The surface the binder covers is an exposed β-strand edge and a neighbouring helix on an Lrp/AsnC family transcriptional regulator from Cellvibrionales. It offers backbone groups for hydrogen bonding, a patch of methionine and aromatic side chains, and several aspartates.

Target sequence: MSLRVFISIKTNQHNEKWASKFKAVVDKIPGVQEVYRMGGETDYLLKAIVKDMPDYDRLYQQLIKADLFDVSAGFVMEEIKYTSELPL

Starting minibinder, 85 residues: GLTYIRIRERKLEGYRLLTFAMPSDKDGKIKELFFVVPIGSSDAEKQVEEFERRFKEIFGNFSDKELMRQLLEFGKRRIKRIIKQ

Backbone model:
């Protein structure tokens, strides 16, 4: 029915001006459900859902307005485990 | 390895590097296409034709034909837009 995608983003613009632009861009994209600033090799991680690849293309065209350095989209093929329970 | 589909675009000086990665249906090994797109090229049709040729060469055995078609069309559209910018 739909495609879940995790998008890993690297920026080469480490400043507040770019970060504000990036936030404004992602806030306007309906399919983007979650956005996290990451520690490590990836700067931001997005969780998105789209209907198909044409819908992903529309999302992608909006996303790259933020002038991104490296964008890697991984499409979820199988959900092995999901839980909302907190570990004790 | 794991079954997944990955599309990557990296911004480099004067070009973009597009990467597609998918498992082979036959042996499960990840196959990758790395495609260089020069920014401002005047020959978008040549770039799109070469992309399509290489894409089909590497991924032509993927069993989900509709997904393969959609991924190919995504790549062709992205290449055209990169060249046009």
């Amino acid at each position: 029915m739909s495609l879940r995608v995790f998008i890993s983003i690297k920026t080469n613009q480490h400043n507040e001006k770019w970060a504000s632009k990036f936030k404004a861009v992602v806030d306007k994209i309906p399919g983007v459900q979650e956005v996290y600033r990451m520690g490590g090799e990836t700067d931001y991680l997005l969780k998105a859902i789209v209907k198909d690849m044409p819908d992903y293309d529309r999302l992608y065209q909006q996303l790259i307005k933020a002038d991104l350095f490296d964008v890697s989209a991984g499409f979820v093929m199988e959900e092995i485990k999901y839980t909302s329970e907190l570990p004790l | 390895g794991l079954t997944y589909i990955r599309i990557r675009e990296r911004k480099l000086e004067g070009y973009r590097l597009l990467t597609f990665a998918m498992p082979s249906d036959k042996d499960g090994k990840i196959k990758e296409l790395f495609f260089v797109v020069p920014i401002g090229s005047s020959d978008a049709e040549k770039q799109v034709e070469e992309f399509e040729r290489r894409f089909k060469e590497i991924f032509g055995n993927f069993s989900d034909k509709e997904l393969m078609r959609q991924l190919l069309e995504f790549g062709k559209r992205r290449i055209k837009r990169i060249i046009k910018q």

The binder's first strand pairs with the target's edge from Phe69 to Phe75, while its second helix lies along the target's helix from Met53 to Gln61. Every structure and every effect of a mutation described here is computed, not measured. Mutations always refer to the binder, and target residues are identified as such.

Round 1 makes p.Met68Leu/p.Leu71Val in the second helix. Met68 has no lasting contact with the target, and Leu71 rests on target Met53. Applied to the starting design, the pair is predicted to favor binding and is carried forward. Val71 still meets target Met53 and Leu68 finds no partner, so the contacts do not explain the gain.

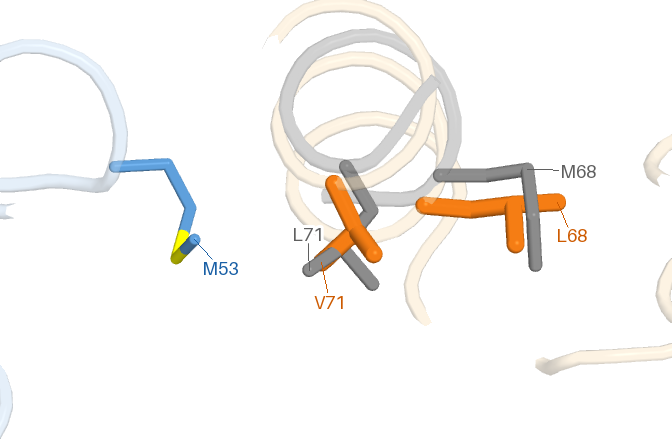
Mutations p.Met68Leu/p.Leu71Val near target Met53, with old side chains gray, new ones orange and target residues blue. These views use one predicted model apiece and draw its polar contacts as dashes; the text counts only contacts that most of the models share.

Round 2 tries p.Arg10His/p.Phe74Leu. On the strand, Arg10 forms a salt bridge with target Asp70; on the helix, Phe74 nestles among target Met53, Tyr56, Asp57 and Tyr60. Relative to the best design so far, the modelled interaction is weaker. His10 hydrogen-bonds to target Asp70 and touches target Phe69, while Leu74 reaches neither tyrosine. The lost charge pair, the lost aromatic packing or both may be responsible.

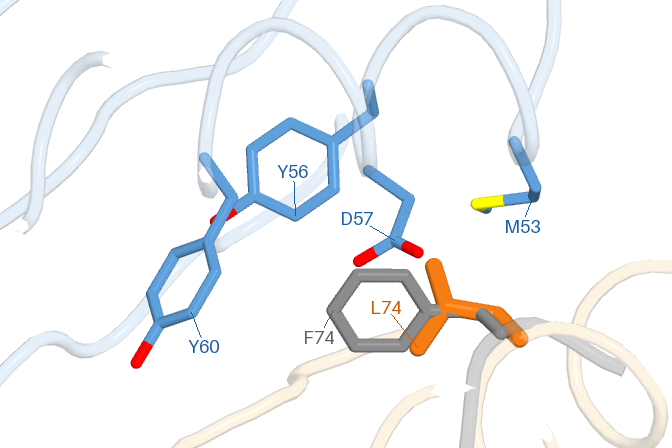
Mutation p.Phe74Leu with target Met53, Tyr56, Asp57 and Tyr60.

Round 3 introduces p.Glu9Ile. Glu9, on the strand, lies against target Tyr60 and hydrogen-bonds to it, while its backbone pairs with target Val71. The mutant is predicted to underperform the best design so far. Ile9 keeps the packing and backbone pairing but cannot hydrogen-bond to the tyrosine, which also loses contact with the binder's Phe74. The polar bond may help position that ring.

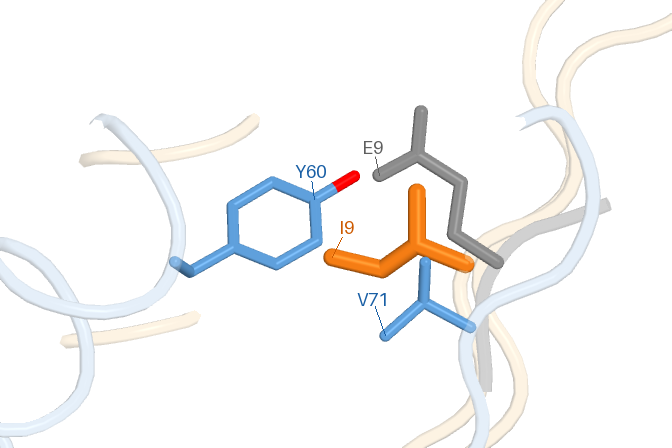
Mutation p.Glu9Ile with target Tyr60 and Val71.

Round 4 combines p.Arg8Trp/p.Arg10Asn/p.Arg81His. Both strand arginines pair with target Asp70, and Arg8 also touches target Ser72 and lies near target Lys10. On the helix, Arg81 bridges to target Asp57 and leans on target Gln61. The mutations make predicted binding far weaker. No reliable placement of the binder emerges; removing so much positive charge opposite aspartates is a plausible cause.

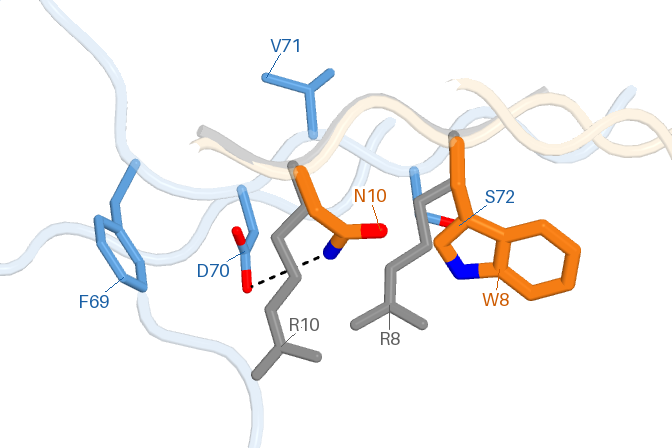
Mutations p.Arg8Trp/p.Arg10Asn with target Phe69, Asp70, Val71 and Ser72.

Round 5 makes p.Arg10Asp alone, changing a salt-bridge partner of target Asp70. Owing to this mutation, the modelled complex weakens. Asp10 still lies against that aspartate, so repulsion probably replaces attraction. New hydrogen bonds from Lys11 to target Leu68 and Asp70 do not make up the difference.

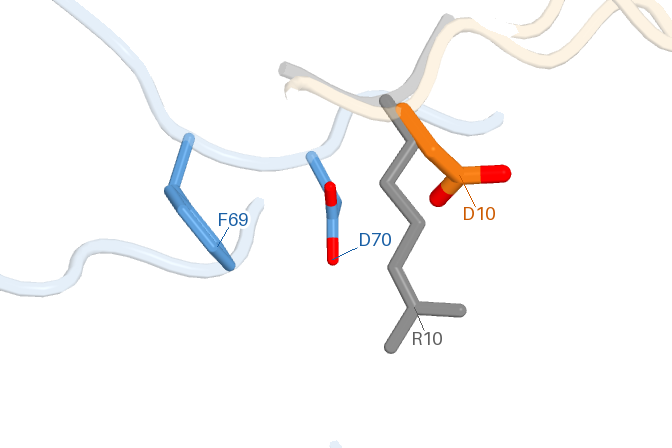
Mutation p.Arg10Asp with target Phe69 and Asp70.

Round 6 tries p.Glu9Arg/p.Arg10Trp, replacing the strand's partners for target Tyr60 and Asp70. Applied to the best design so far, the pair is predicted to disfavor binding strongly. The binder's position becomes too uncertain to assign contacts. Bulky replacements that lack the original charges may disrupt both polar interactions at once.

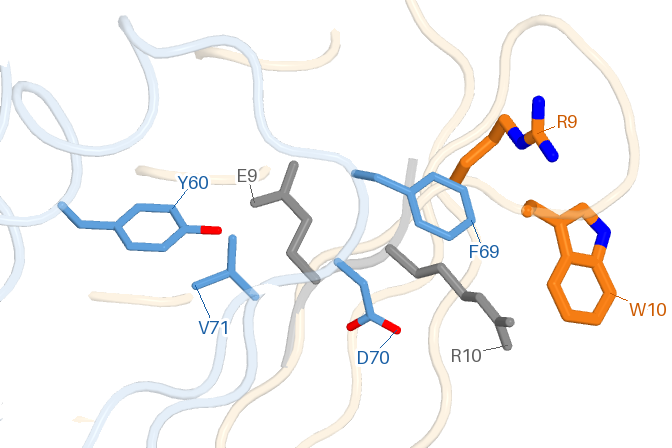
Mutations p.Glu9Arg/p.Arg10Trp, overlaid on the earlier pose, with target Tyr60, Phe69, Asp70 and Val71.

Round 7 makes p.Glu9Gly/p.Arg78Glu, at residues that touch target Tyr60 from the strand and the helix respectively. The computed interaction is far weaker than that of the best design so far. Gly9 retains only its backbone pairing. Glu78 stays on the tyrosine and hydrogen-bonds to target Gln61, but brings negative charge close to target Asp57. Both this repulsion and the missing Glu9 side chain could contribute.

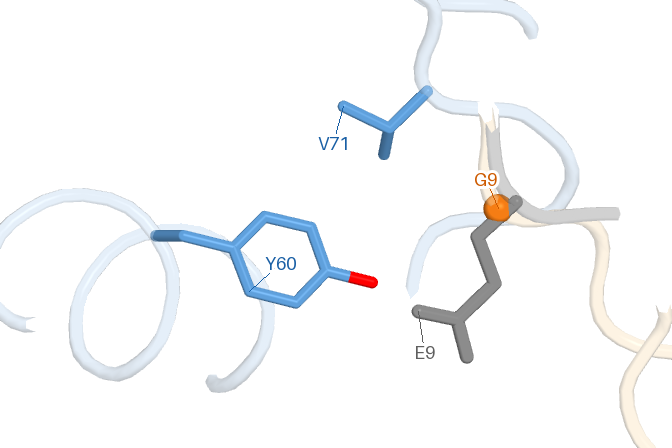
Mutation p.Glu9Gly with target Tyr60 and Val71.

Round 8 introduces p.Phe74Tyr/p.Arg77Tyr. Phe74 sits on the target's methionine and tyrosine patch, and Arg77, a helical turn away, pairs with target Asp57. This binder is expected to fall short of the best design so far. Tyr74 loses target Tyr60, and Tyr77 only grazes the aspartate. The broken salt bridge may matter, as may a poor fit for the added hydroxyl at position 74.

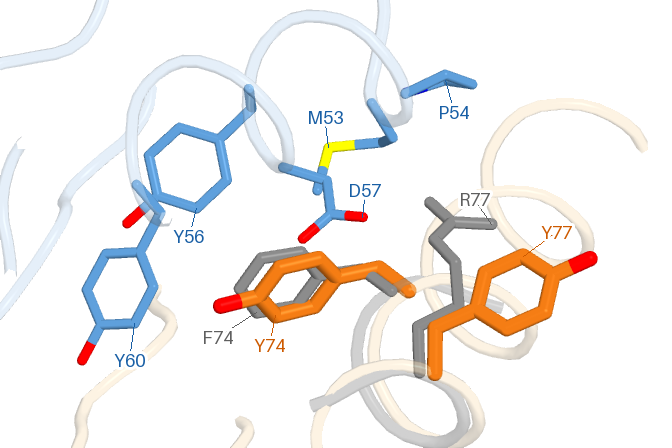
Mutations p.Phe74Tyr/p.Arg77Tyr with target Met53, Pro54, Tyr56, Asp57 and Tyr60.

Round 9 tests p.Arg81Ala, at the helix residue that reaches target Asp57 and Gln61. The mutation makes predicted binding weaker. Ala81 holds no persistent contact, suggesting that the arginine's reach and charge are useful even with Arg77 available to the same aspartate.

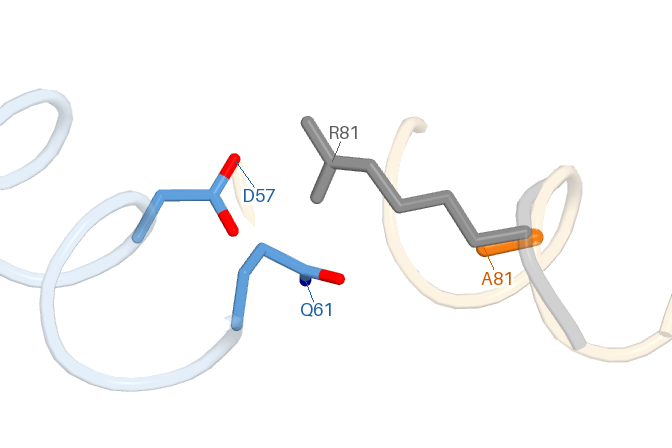
Mutation p.Arg81Ala with target Asp57 and Gln61.

Round 10 combines p.Lys11Val/p.Phe74Val. Lys11, on the strand, bridges to target Asp67 and meets target Phe69 through both packing and backbone pairing; Phe74 spans target Met53 to Tyr60. With these mutations, the modelled complex weakens greatly. Val11 loses the salt bridge and Val74 both tyrosines. Helix contacts also rearrange, with Arg78 replacing Arg81 at target Asp57. A small residue at 74 may seat the helix poorly, though its effect is not isolated.

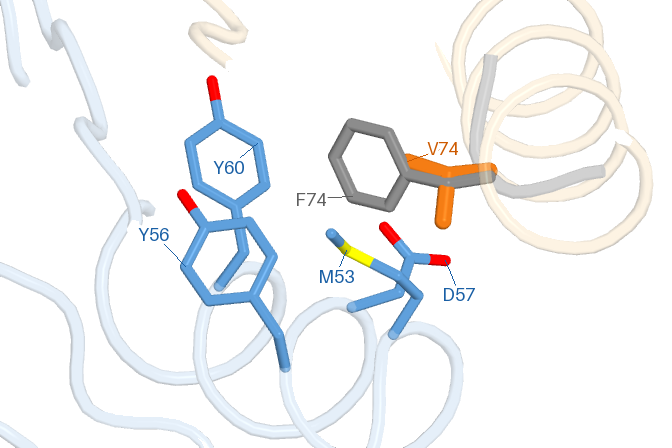
Mutation p.Phe74Val with target Met53, Tyr56, Asp57 and Tyr60.

Round 11 tries p.Glu9Phe/p.Arg78Tyr, again at the residues flanking target Tyr60. Applied to the best design so far, it strongly disfavors predicted binding. Both new rings touch the tyrosine, but Glu9's hydrogen bond and Phe74's contact with it disappear. Extra aromatic surface seems a poor substitute for that arrangement.

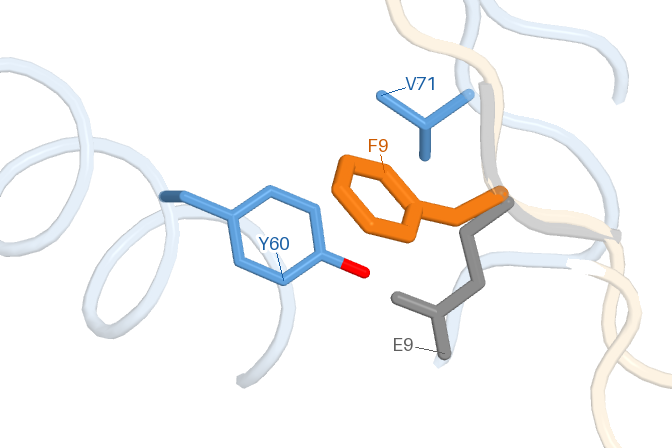
Mutation p.Glu9Phe with target Tyr60 and Val71.

Round 12 makes p.Ile5Lys/p.Arg77Lys. Ile5 pairs with the backbone of target Phe75 and covers that ring and target Met77, while Arg77 bridges to target Asp57. Relative to the best design so far, the predicted interaction is far weaker. No dependable bound structure results. Since Lys77 conserves the charge, lysine on a hydrophobic patch at position 5 is the likelier cause, although neither mutation is tested alone.

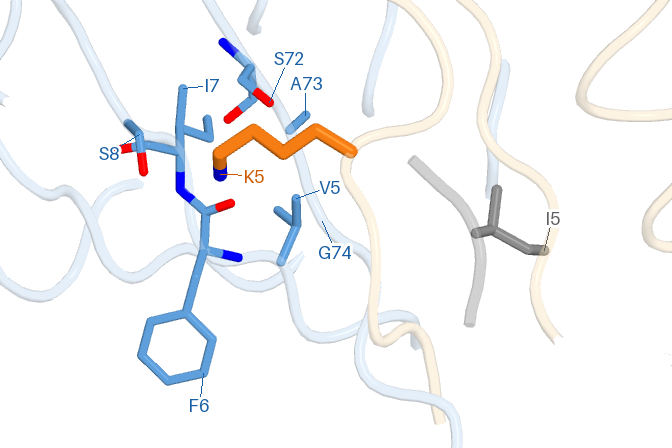
Mutation p.Ile5Lys, overlaid on the earlier pose, with target Val5 to Ser8 and Ser72 to Gly74.

Round 13 introduces p.Pro23Ala in the binder's second strand, where the proline has no regular contact with the target. The mutant is predicted to outbind the best design so far by a wide margin and is kept. Ala23 also stays clear of the target, so contacts offer no explanation. Proline lacks a backbone NH and often distorts strands, and alanine may give a more regular sheet to support the interface.

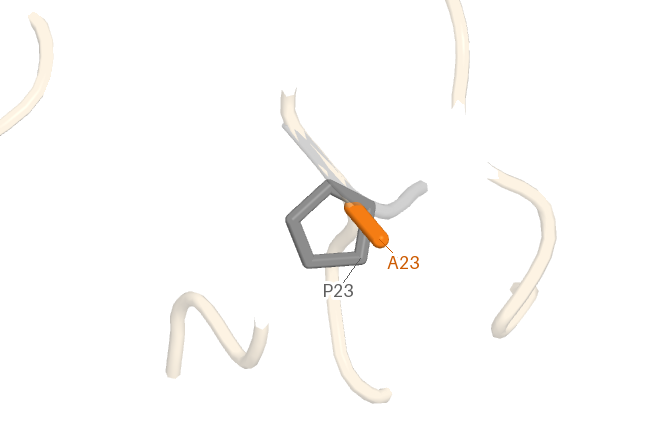
Mutation p.Pro23Ala, with no target residue near enough to draw.

Round 14 combines p.Ile7Lys/p.Arg78Lys/p.Arg81Ile. Ile7 pairs with the backbone of target Ala73 and rests on target Phe75; the arginines serve target Tyr60, Asp57 and Gln61. Together the mutations make computed binding far weaker. The binder cannot be placed with confidence. Charge beside the phenylalanine may add to the cost of losing Arg81, seen in round 9.

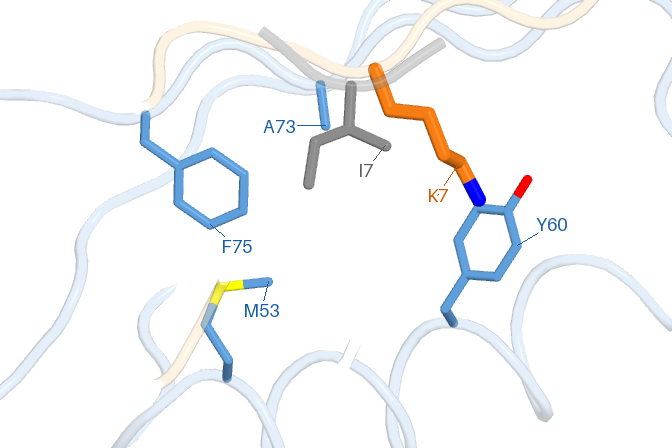
Mutation p.Ile7Lys, overlaid on the earlier pose, with target Met53, Tyr60, Ala73 and Phe75.

Round 15 tests p.Gln70Pro in the helix. Gln70 touches target Met53 and Pro54 and hydrogen-bonds to the methionine's backbone. The complex is predicted to hold about as well as before, and the mutation is not kept. Pro70 retains only the packing against target Met53, while Leu67 gains contact with target Leu3. The hydrogen bond appears either dispensable or compensated.

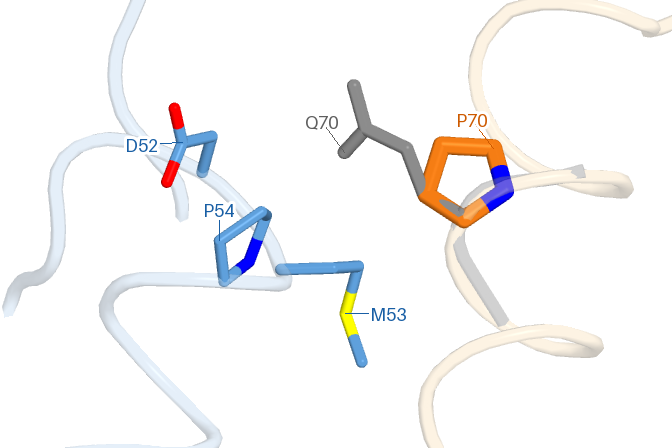
Mutation p.Gln70Pro with target Asp52, Met53 and Pro54.

Round 16 tries p.Tyr4His/p.Arg6Phe on the first strand, where Tyr4 brushes target Met77 and Arg6 hydrogen-bonds to target Ser72. Applied to the best design so far, the pair is neutral for predicted binding and is set aside. His4 remains peripheral, and Phe6 lies against the serine, perhaps trading a hydrogen bond for packing of similar value.

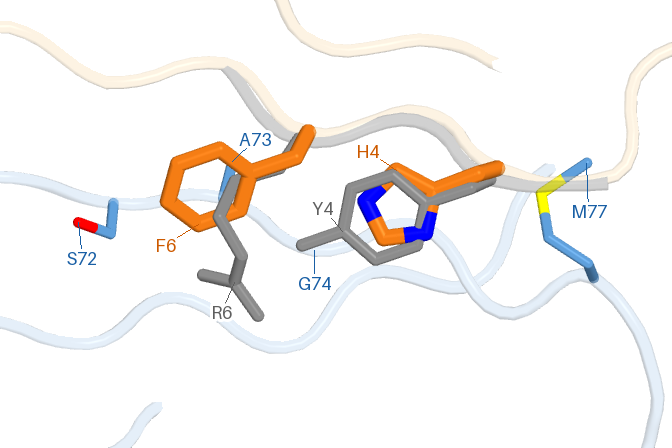
Mutations p.Tyr4His/p.Arg6Phe with target Ser72, Ala73, Gly74 and Met77.

Round 17 makes p.Ile5Leu/p.Arg16Tyr/p.Leu67Phe. Ile5 covers target Phe75 and Met77, Arg16 on the second strand has no settled target partner, and Leu67 on the helix just skims target Met53. Relative to the best design so far, the modelled interaction is stronger, and all three are retained. Leu5 preserves the old contacts, Tyr16 adds none, and Phe67 settles against target Leu3 and Met53. Lys11 loses its bridge to target Asp67 and its packing on target Phe69. Wider hydrophobic coverage may explain the gain, but no single mutation can be credited.

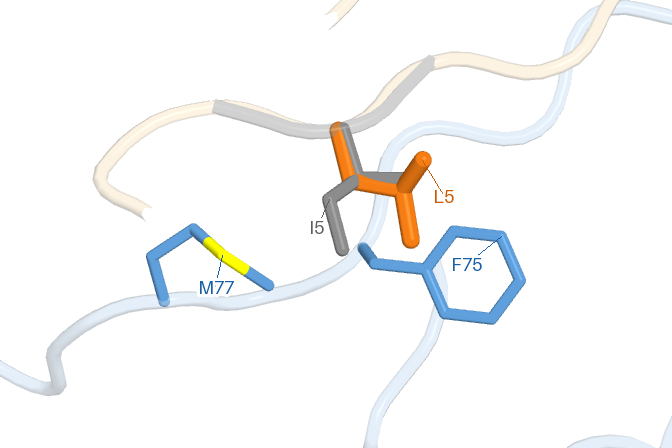
Mutation p.Ile5Leu with target Phe75 and Met77.

Round 18 combines p.Leu5Trp/p.Glu9Asp/p.Arg77Ala. Leu5 meets target Phe75 and Met77, Glu9 bonds to target Tyr60, and Arg77 pairs with target Asp57. This binder is expected to fall far behind the best design so far. Trp5 additionally reaches target Leu3 and Met53, and Asp9 keeps the hydrogen bond, but Ala77 scarcely meets the aspartate. The lost salt bridge, crowding by tryptophan or strain from the shorter acid could each contribute.

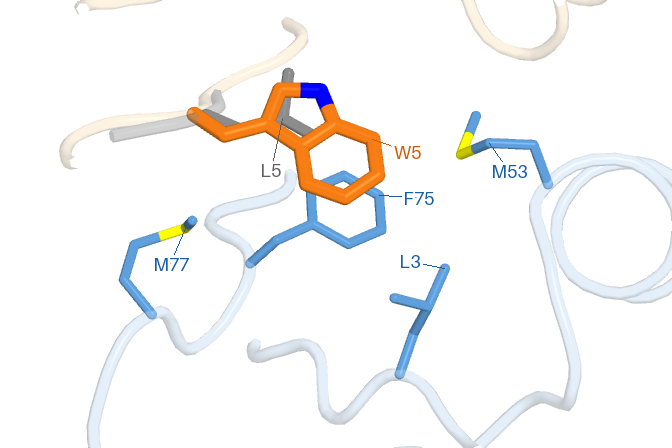
Mutation p.Leu5Trp with target Leu3, Met53, Phe75 and Met77.

Round 19 tries p.Glu9Val/p.Lys11Asn/p.Arg81Thr. Glu9 bonds to target Tyr60, Lys11 pairs with the backbone of target Phe69, and Arg81 engages target Asp57 and Gln61. The mutations make predicted binding far weaker. The strands stay paired, but Val9 cannot hydrogen-bond to the tyrosine and Thr81 loses hold of the target, although Arg78 picks up the aspartate. The losses seen separately in rounds 3 and 9 probably accumulate.

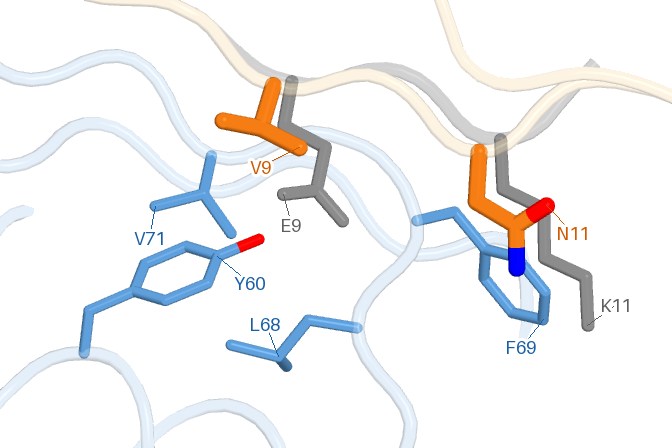
Mutations p.Glu9Val/p.Lys11Asn with target Tyr60, Leu68, Phe69 and Val71.

The best design overall comes from round 17 and carries p.Ile5Leu/p.Arg16Tyr/p.Pro23Ala/p.Leu67Phe/p.Met68Leu/p.Leu71Val. It is predicted to bind far better than the starting design, with a confidently modelled interface.

Final sequence: GLTYLRIRERKLEGYYLLTFAMASDKDGKIKELFFVVPIGSSDAEKQVEEFERRFKEIFGNFSDKEFLRQVLEFGKRRIKRIIKQ

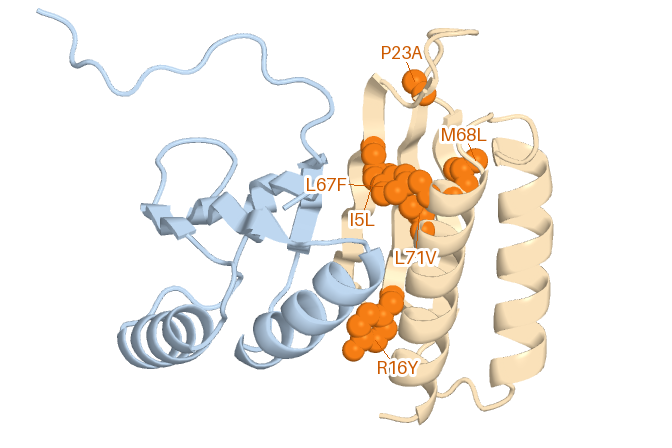
The whole final complex, with the target pale blue, the binder pale orange and side chains that differ from the start as orange spheres.

Against this target, the predictions favor a strand that pairs with the exposed edge through binder positions 5, 7, 9 and 11. They favor aliphatic side chains at 5 and 7 over target Phe75, glutamate at 9 for target Tyr60, and arginines at 8 and 10 beside target Asp70. On the helix, the preferred pattern is phenylalanine at 74 against the target's tyrosines, hydrophobic residues at 67 and 71 around target Met53, arginines at 77 and 81 for target Asp57, and arginine at 78 along target Tyr60. Away from the interface, alanine is much preferred to proline at 23.

Single mutations support the choices at 9, 10, 23 and 81; the others rest on modelled contacts and combined changes. Positions 4, 6 and 70 tolerate the replacements tried. The predictions disfavor designs that put acids beside the target's aspartates, lysine on its hydrophobic patch or a smaller residue at 74, and those that give up Glu9 or the salt-bridging arginines.